Antibody side chains against the AHAS-II small subunit

A glutamate closes the target's sequence, presenting its negative charge at the end of a strand. The target is the small subunit of acetolactate synthase isozyme II (AHAS-II) from Gammaproteobacteria, and the site spans several strands and a neighbouring helix. Our binder is an antibody Fv. Every structure and every verdict on binding here is computed, not measured.

Target: MQRYDLTLKAEKRPETLERILRVVRHRGFEVLTLNAQNCGNQFEITLSVQSERAIELLTYQLSKLIDVTVIE

Starting design: VH: QVQLVQSGAEVKKPGASVKVSCKASGYTFTGAAYNWMRQAPGQGLEWMGWIEPEKVVTKYADKFQGRVTFTLDTSISTAYMELSRLRSDDTAVYYCARRLLSTSYFDYWGQGTLVTVSS VL: DVVMTQSPLSLPVTLGQPASISCRSSQSLPEYLLKRKFHWYLQKPGQSPQLLIYKVSNRASGVPDRFSGSGSGTDFTLKISRVEAEDVGVYYCMQSSNFTWTFGQGTKLEIK

Co-folded model of the target and the binder:
């Protein structure tokens, strides 16, 4: 079981947070913490997740979401 | 084994451009962003910006905005940095470094590319 | 813009003695970011920089346990408990904020 911390920059739409969390769940990652802050027309989102799966399974899918522009 | 191998040293005249390549191996190229740094002789490290692969998003440090361009060629696992309108104070060693998308640090660095700008 | 200020900039040390390097950020990180956004690098003579300490206090692979890092808010410290000849080089702190990365000026450690 490994923990990972991610920071995302995403376009601010009504469904953006739900879509991100749906991908996290669907890829088999458990959310430990979530913080989302408005930064103008965008979200800055910090996620702590854990899984036995490789983090790349999550970061690849998150990077493909139309709303997500940057992952850190 | 993770490696970043950069193109060789270059000598340029003021006003020219230089394009430095950074070829990655030993990992999935698109799982990382690529940061570029430079270091003038006897000076500290200076961050120039990054490129992130999926949507090809870039960020340039303000100092280099308008003169630097980052690109990727995923088919050959290579990142590029092009700096235009060179001047003598652009003489430096240029580094690429890998940042895995799940991190905020640069875990592997290229060997550096010396770019010398002289008349 | 974040400015990272290192102290001292030059650090002559006797072999076997402790060394300490400070780094101060011009901007505090929020607590939820603090541990993940601050790092140390070592550039040995003639080499590329290498990751030394990540997330304030975690040693990178192959880094001896005589290196330790600590800090919070705006103040961070790198310590070497007993300096060895192989520790010579320039130490850089680095912080990320708002998807921008900033290095300190560097601290040149040398054996006197």

Numbering is sequential along each chain. Antibody residues are marked heavy or light, and the rest belong to the target. Each candidate makes one change to the incumbent, the best design so far.

Q: If the heavy L101H variant were made, would it lose grip on the target?

A: Yes, its predicted grip loosens. This CDR-H3 leucine only grazes target L6, T59, I71 and E72, and with histidine the complex cannot be modelled reliably. Such faint contacts do not explain the loss.

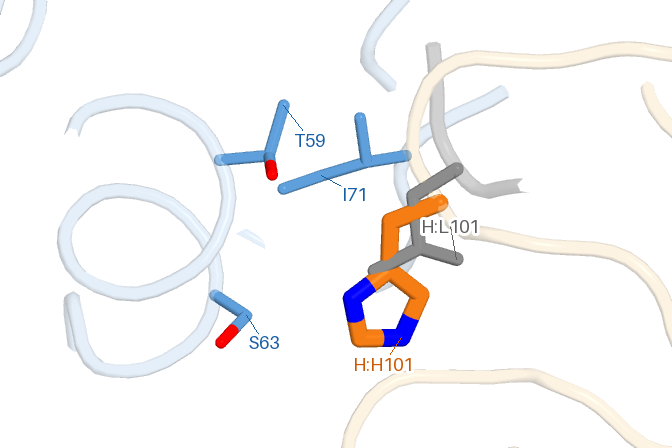
Heavy L101H near target T59, S63 and I71, with the old side chain gray, the new one orange and target residues blue. In every panel, a dashed line is a polar contact in that particular model; the text goes by what most predictions agree on, which may be fewer bonds.

Q: Could heavy G31Y boost binding?

A: Yes, a boost is predicted, and this candidate becomes the incumbent. Glycine in CDR-H1 hardly reaches target Y60, whereas tyrosine rests against both E56 and Y60 on the helix. Heavy E54 also picks up Y60. The ring probably covers surface that glycine leaves bare.

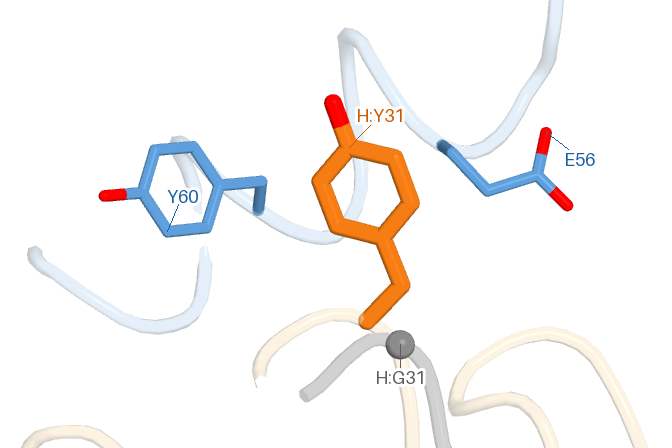
Heavy G31Y beside target E56 and Y60.

Q: If we make heavy T30M, do we lose affinity?

A: No, we gain predicted affinity, and keep the change. Both side chains lie against target Y60 from CDR-H1, though flexible methionine may fit the ring better. Elsewhere, light N98 gains a hydrogen bond to K9, while heavy E52 lets go of V70 and the I71 backbone, and heavy E54 leaves Y60. The cause is therefore hard to isolate.

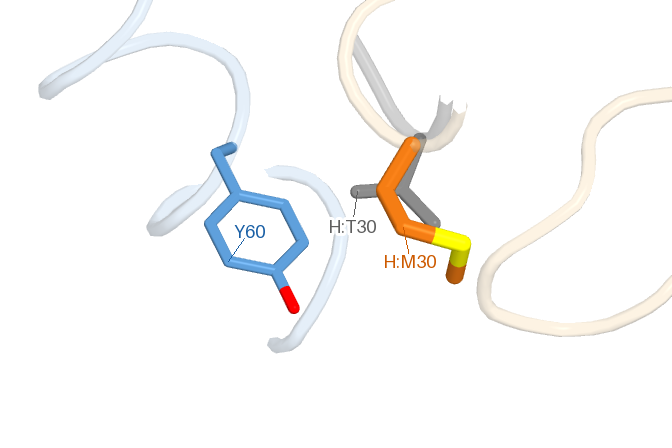
Heavy T30M beside target Y60.

Q: Would a heavy K55Y variant lose its grip?

A: Yes, its modelled grip loosens greatly. This CDR-H2 lysine hydrogen-bonds to the backbone of target S63, L65 and V68, where the helix ends. Tyrosine yields no trustworthy placement, plausibly because its hydroxyl cannot replace an ammonium group among several carbonyl oxygens.

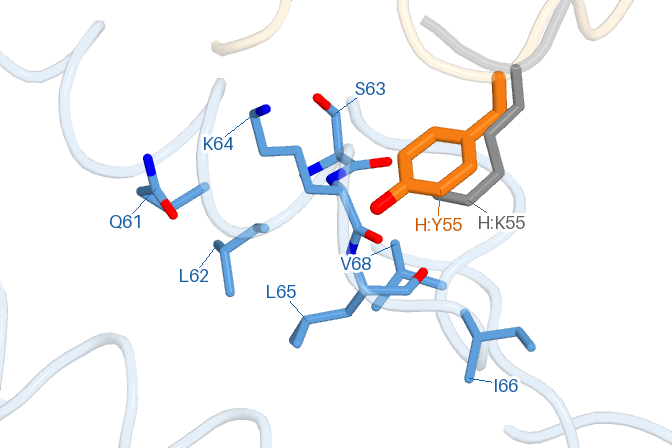
Heavy K55Y laid onto the incumbent's pose, near target S63, L65 and V68.

Q: Could heavy K55N strengthen binding?

A: No, predicted binding drops sharply, again with no reliable pose. Asparagine can donate hydrogen bonds, but is probably too short to reach the same backbone groups, and it lacks the charge. Lysine stays.

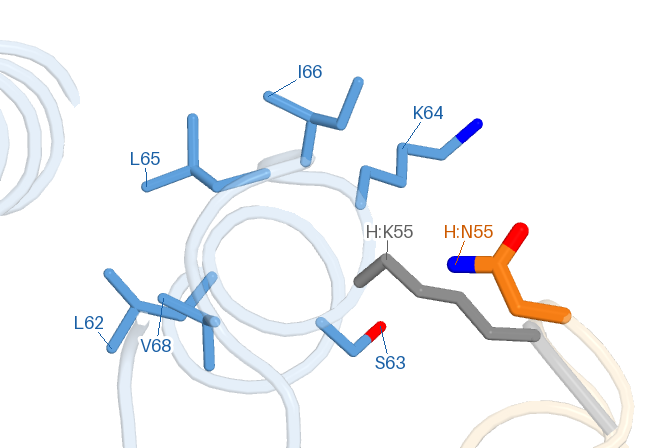
Heavy K55N laid onto the incumbent's pose, near target S63, L65 and V68.

Q: If we make heavy L101H on the present incumbent, do we lose affinity?

A: Yes, computed affinity falls. Leucine now sits against target T59, and histidine touches both T59 and I71. Touching more need not help: a polar ring may suit this spot less well than a nonpolar side chain.

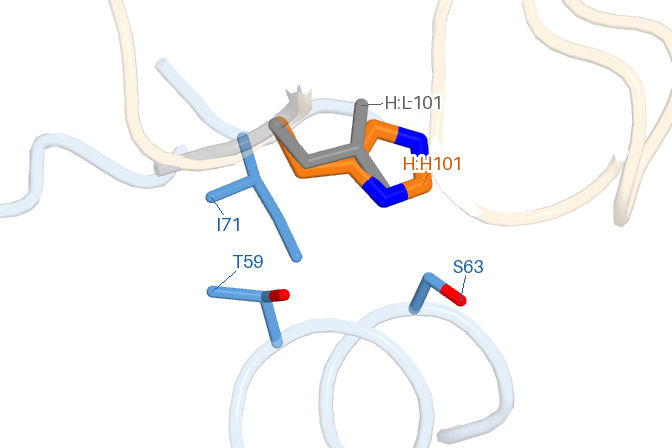
Heavy L101H with target T59, S63 and I71.

Q: Would light F99M loosen the antibody's hold?

A: Yes, severely, in the prediction. This CDR-L3 phenylalanine lies across two target strands, meeting T7, L8, K9, V70, I71 and E72. Methionine keeps only I71. Heavy W50 also loses V70, heavy L101 loses T59 and light W101 loses E72, suggesting that the broad ring helps seat the whole interface.

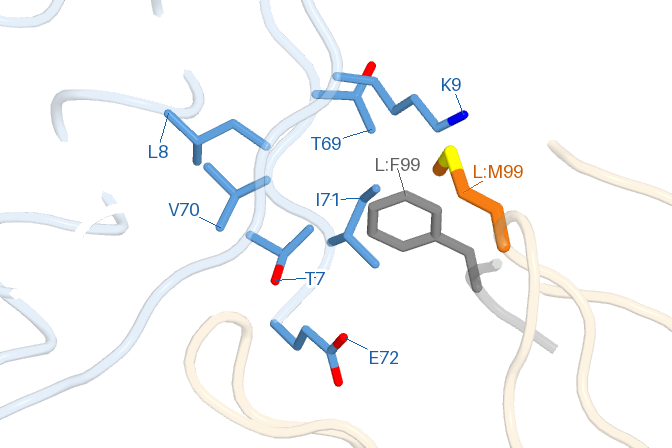
Light F99M among target T7 to K9 and T69 to E72.

Q: Could light Y32W improve binding?

A: No, binding is expected to stay about level, so the incumbent stands. Either ring in CDR-L1 leans on target T46, and the larger one finds no new partner.

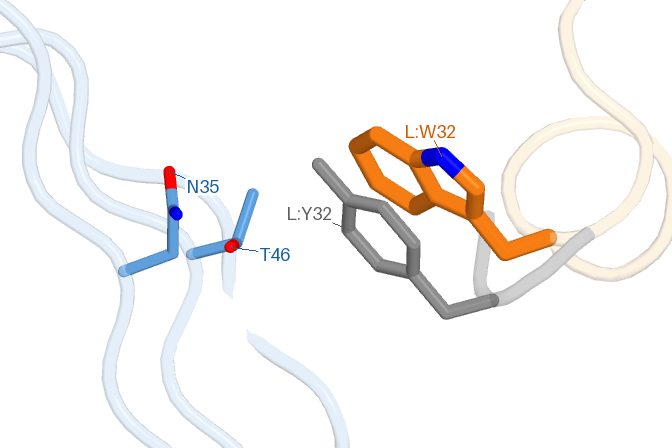
Light Y32W near target N35 and T46.

Q: Does making light F99D cost us affinity?

A: Yes, predicted affinity falls steeply. Aspartate forms a salt bridge with target K9 and still touches I71, and heavy K55 gains packing against L65. But the ring's other contacts vanish, along with the same contacts elsewhere that methionine loses. One charge pair apparently cannot repay so much packing.

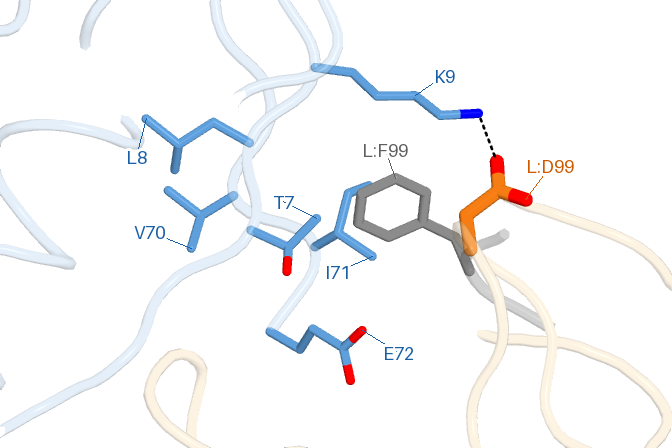
Light F99D among target T7 to K9 and V70 to E72.

Q: If the heavy Y31E variant were made, would its grip slacken?

A: Yes, its computed grip is far weaker. Glutamate keeps contact with target E56 but gives up Y60. It also places one acid beside another, which may add repulsion.

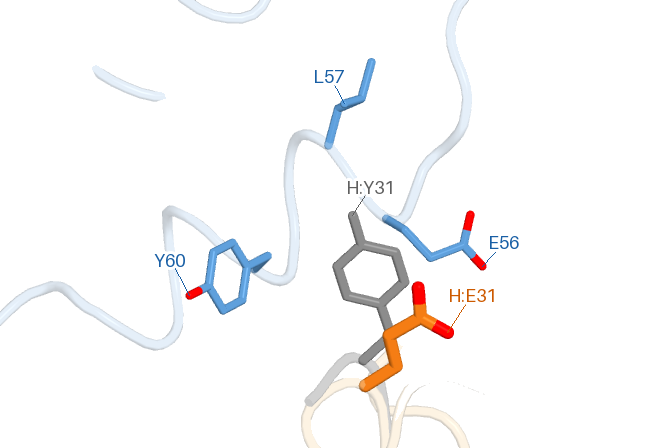
Heavy Y31E with target E56, L57 and Y60.

Q: Could light S96K boost binding?

A: No, it is predicted to reduce binding greatly. The small CDR-L3 serine hydrogen-bonds to target E72. Lysine offers a complementary charge, yet the candidate has no dependable pose. Perhaps this position has no room for a long side chain.

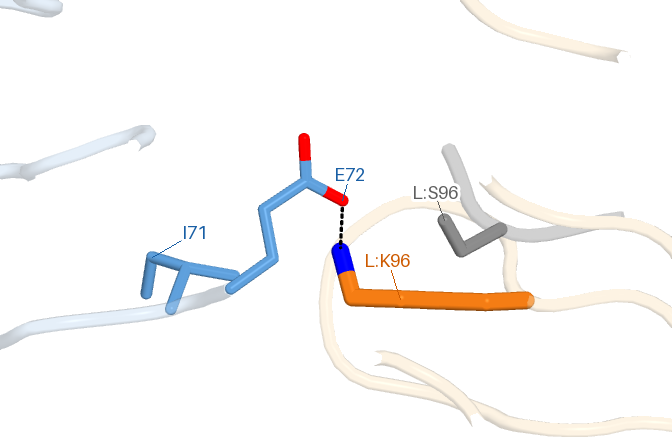
Light S96K near target I71 and E72.

Q: If we make light W101Y, do we lose affinity?

A: No, modelled affinity rises, giving a new incumbent. Tryptophan in CDR-L3 simply presses against target E72, whereas tyrosine hydrogen-bonds to it. A polar partner likely suits the carboxylate better, even though heavy L101 slips away from T59.

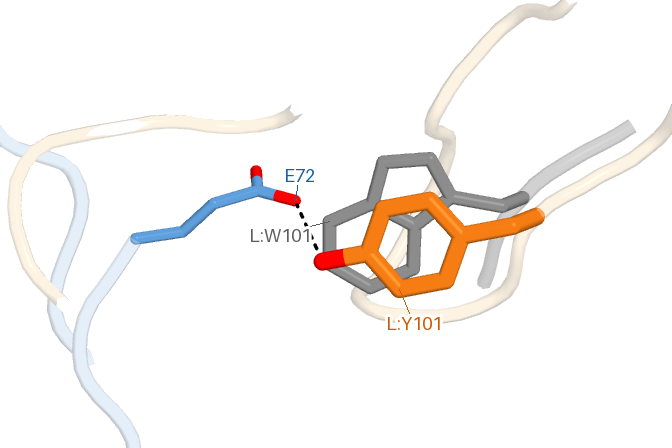
Light W101Y beside target E72.

Q: Would heavy Y31K weaken the grip?

A: Yes, the predicted grip loosens drastically. Lysine retains target Y60 but loses E56, despite their opposite charges. Glutamate and lysine each keep just one of tyrosine's partners, so spanning both seems to matter more than charge.

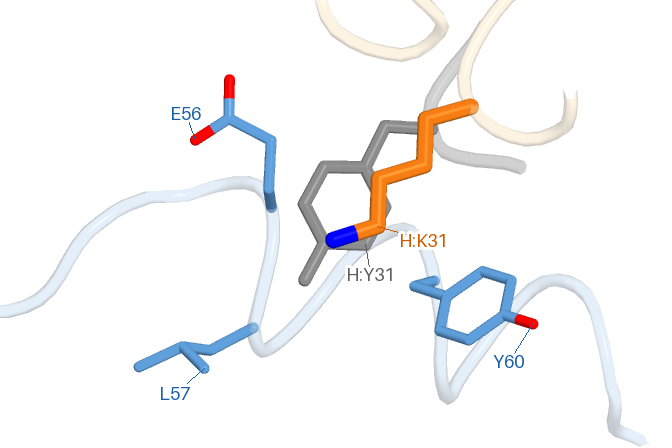
Heavy Y31K with target E56, L57 and Y60.

Q: Could heavy S102T enhance binding?

A: No, computed binding is much poorer. Like serine, threonine in CDR-H3 contacts target I55, and it adds L6, but heavy M30 loses Y60. The extra methyl may nudge the antibody out of position, though these contacts hardly explain so large a fall.

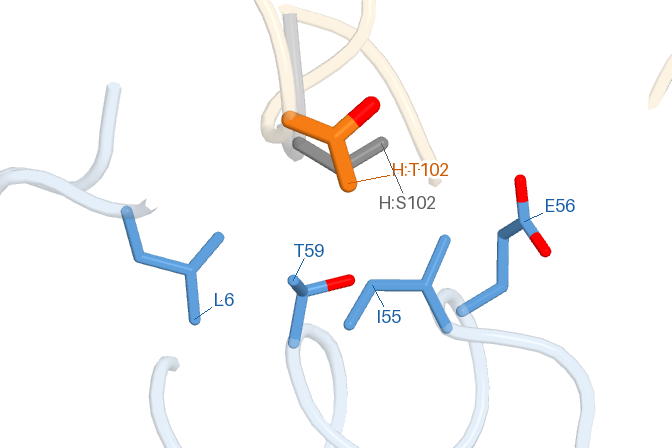
Heavy S102T near target L6, I55, E56 and T59.

Q: With light Y101K, do we give up affinity?

A: No, we gain it in the prediction, and this candidate takes over as incumbent. The hydrogen bond to target E72 becomes a salt bridge, and heavy L101 regains T59. From tryptophan to tyrosine to lysine, the ranking appears to follow how well this position complements the acid.

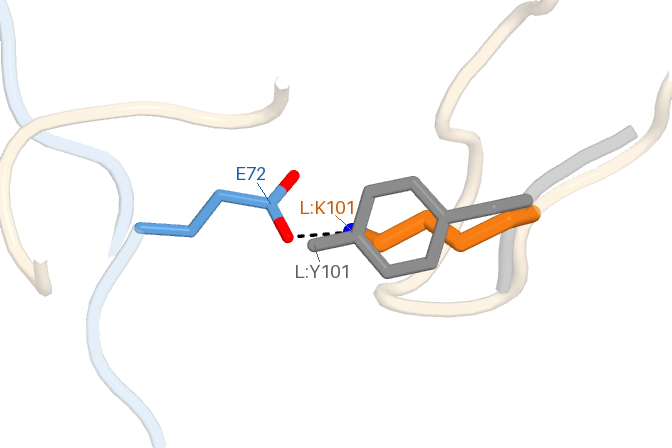
Light Y101K beside target E72.

Q: If the light K37R variant were made, would it lose grip?

A: Yes, its modelled grip loosens, so lysine remains. Both residues hydrogen-bond to target T7 from CDR-L1, but arginine moves the salt bridge from E72 to E44. The charge is conserved, so the choice of partner seems to count.

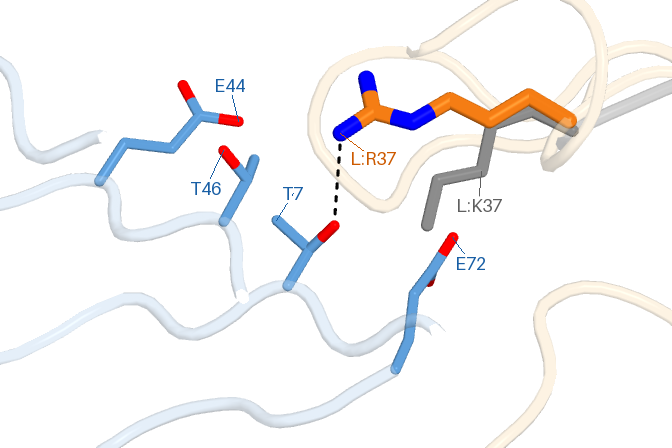
Light K37R with target T7, E44, T46 and E72.

The best design overall carries heavy T30M, heavy G31Y and light W101K, the last reached by way of tyrosine. Its predicted binding is far better than the start's, and its interface is modelled with confidence.

Final design: VH: QVQLVQSGAEVKKPGASVKVSCKASGYTFMYAAYNWMRQAPGQGLEWMGWIEPEKVVTKYADKFQGRVTFTLDTSISTAYMELSRLRSDDTAVYYCARRLLSTSYFDYWGQGTLVTVSS VL: DVVMTQSPLSLPVTLGQPASISCRSSQSLPEYLLKRKFHWYLQKPGQSPQLLIYKVSNRASGVPDRFSGSGSGTDFTLKISRVEAEDVGVYYCMQSSNFTKTFGQGTKLEIK

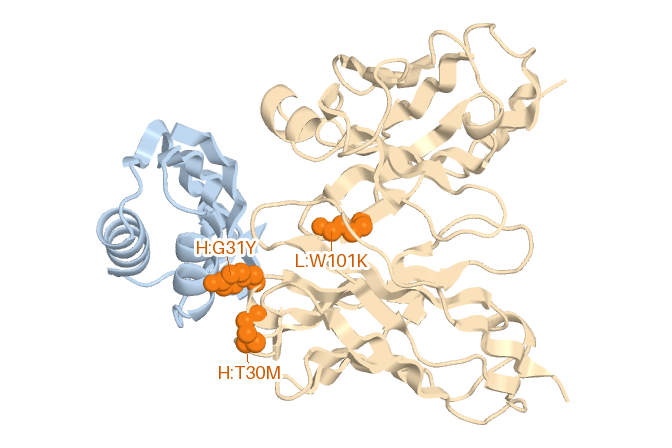
The whole final complex, with the target pale blue, the binder pale orange and side chains that differ from the start as orange spheres.

So what does this target want? Around target E72, the predictions favor positive charges and hydrogen-bond donors in particular places: salt bridges from heavy R99, light K37 and light K101, and a small hydroxyl from light S96. Across the strands they favor the aromatic face of light F99, with heavy W50 against V70. Along the helix they favor heavy Y31 spanning E56 and Y60, heavy M30 against Y60, nonpolar heavy L101 on T59 and compact heavy S102 by I55. At the helix's end, they favor the long, charged heavy K55 reaching the backbone.

The same predictions advise against trading the rings at heavy Y31 or light F99 for flexible or charged side chains, enlarging either serine, or replacing heavy L101 with histidine. They also disfavor tyrosine or asparagine in place of heavy K55, and even arginine in place of light K37. An opposite charge seems to help only where it fits, reaches a suitable partner and leaves the broad aromatic packing intact.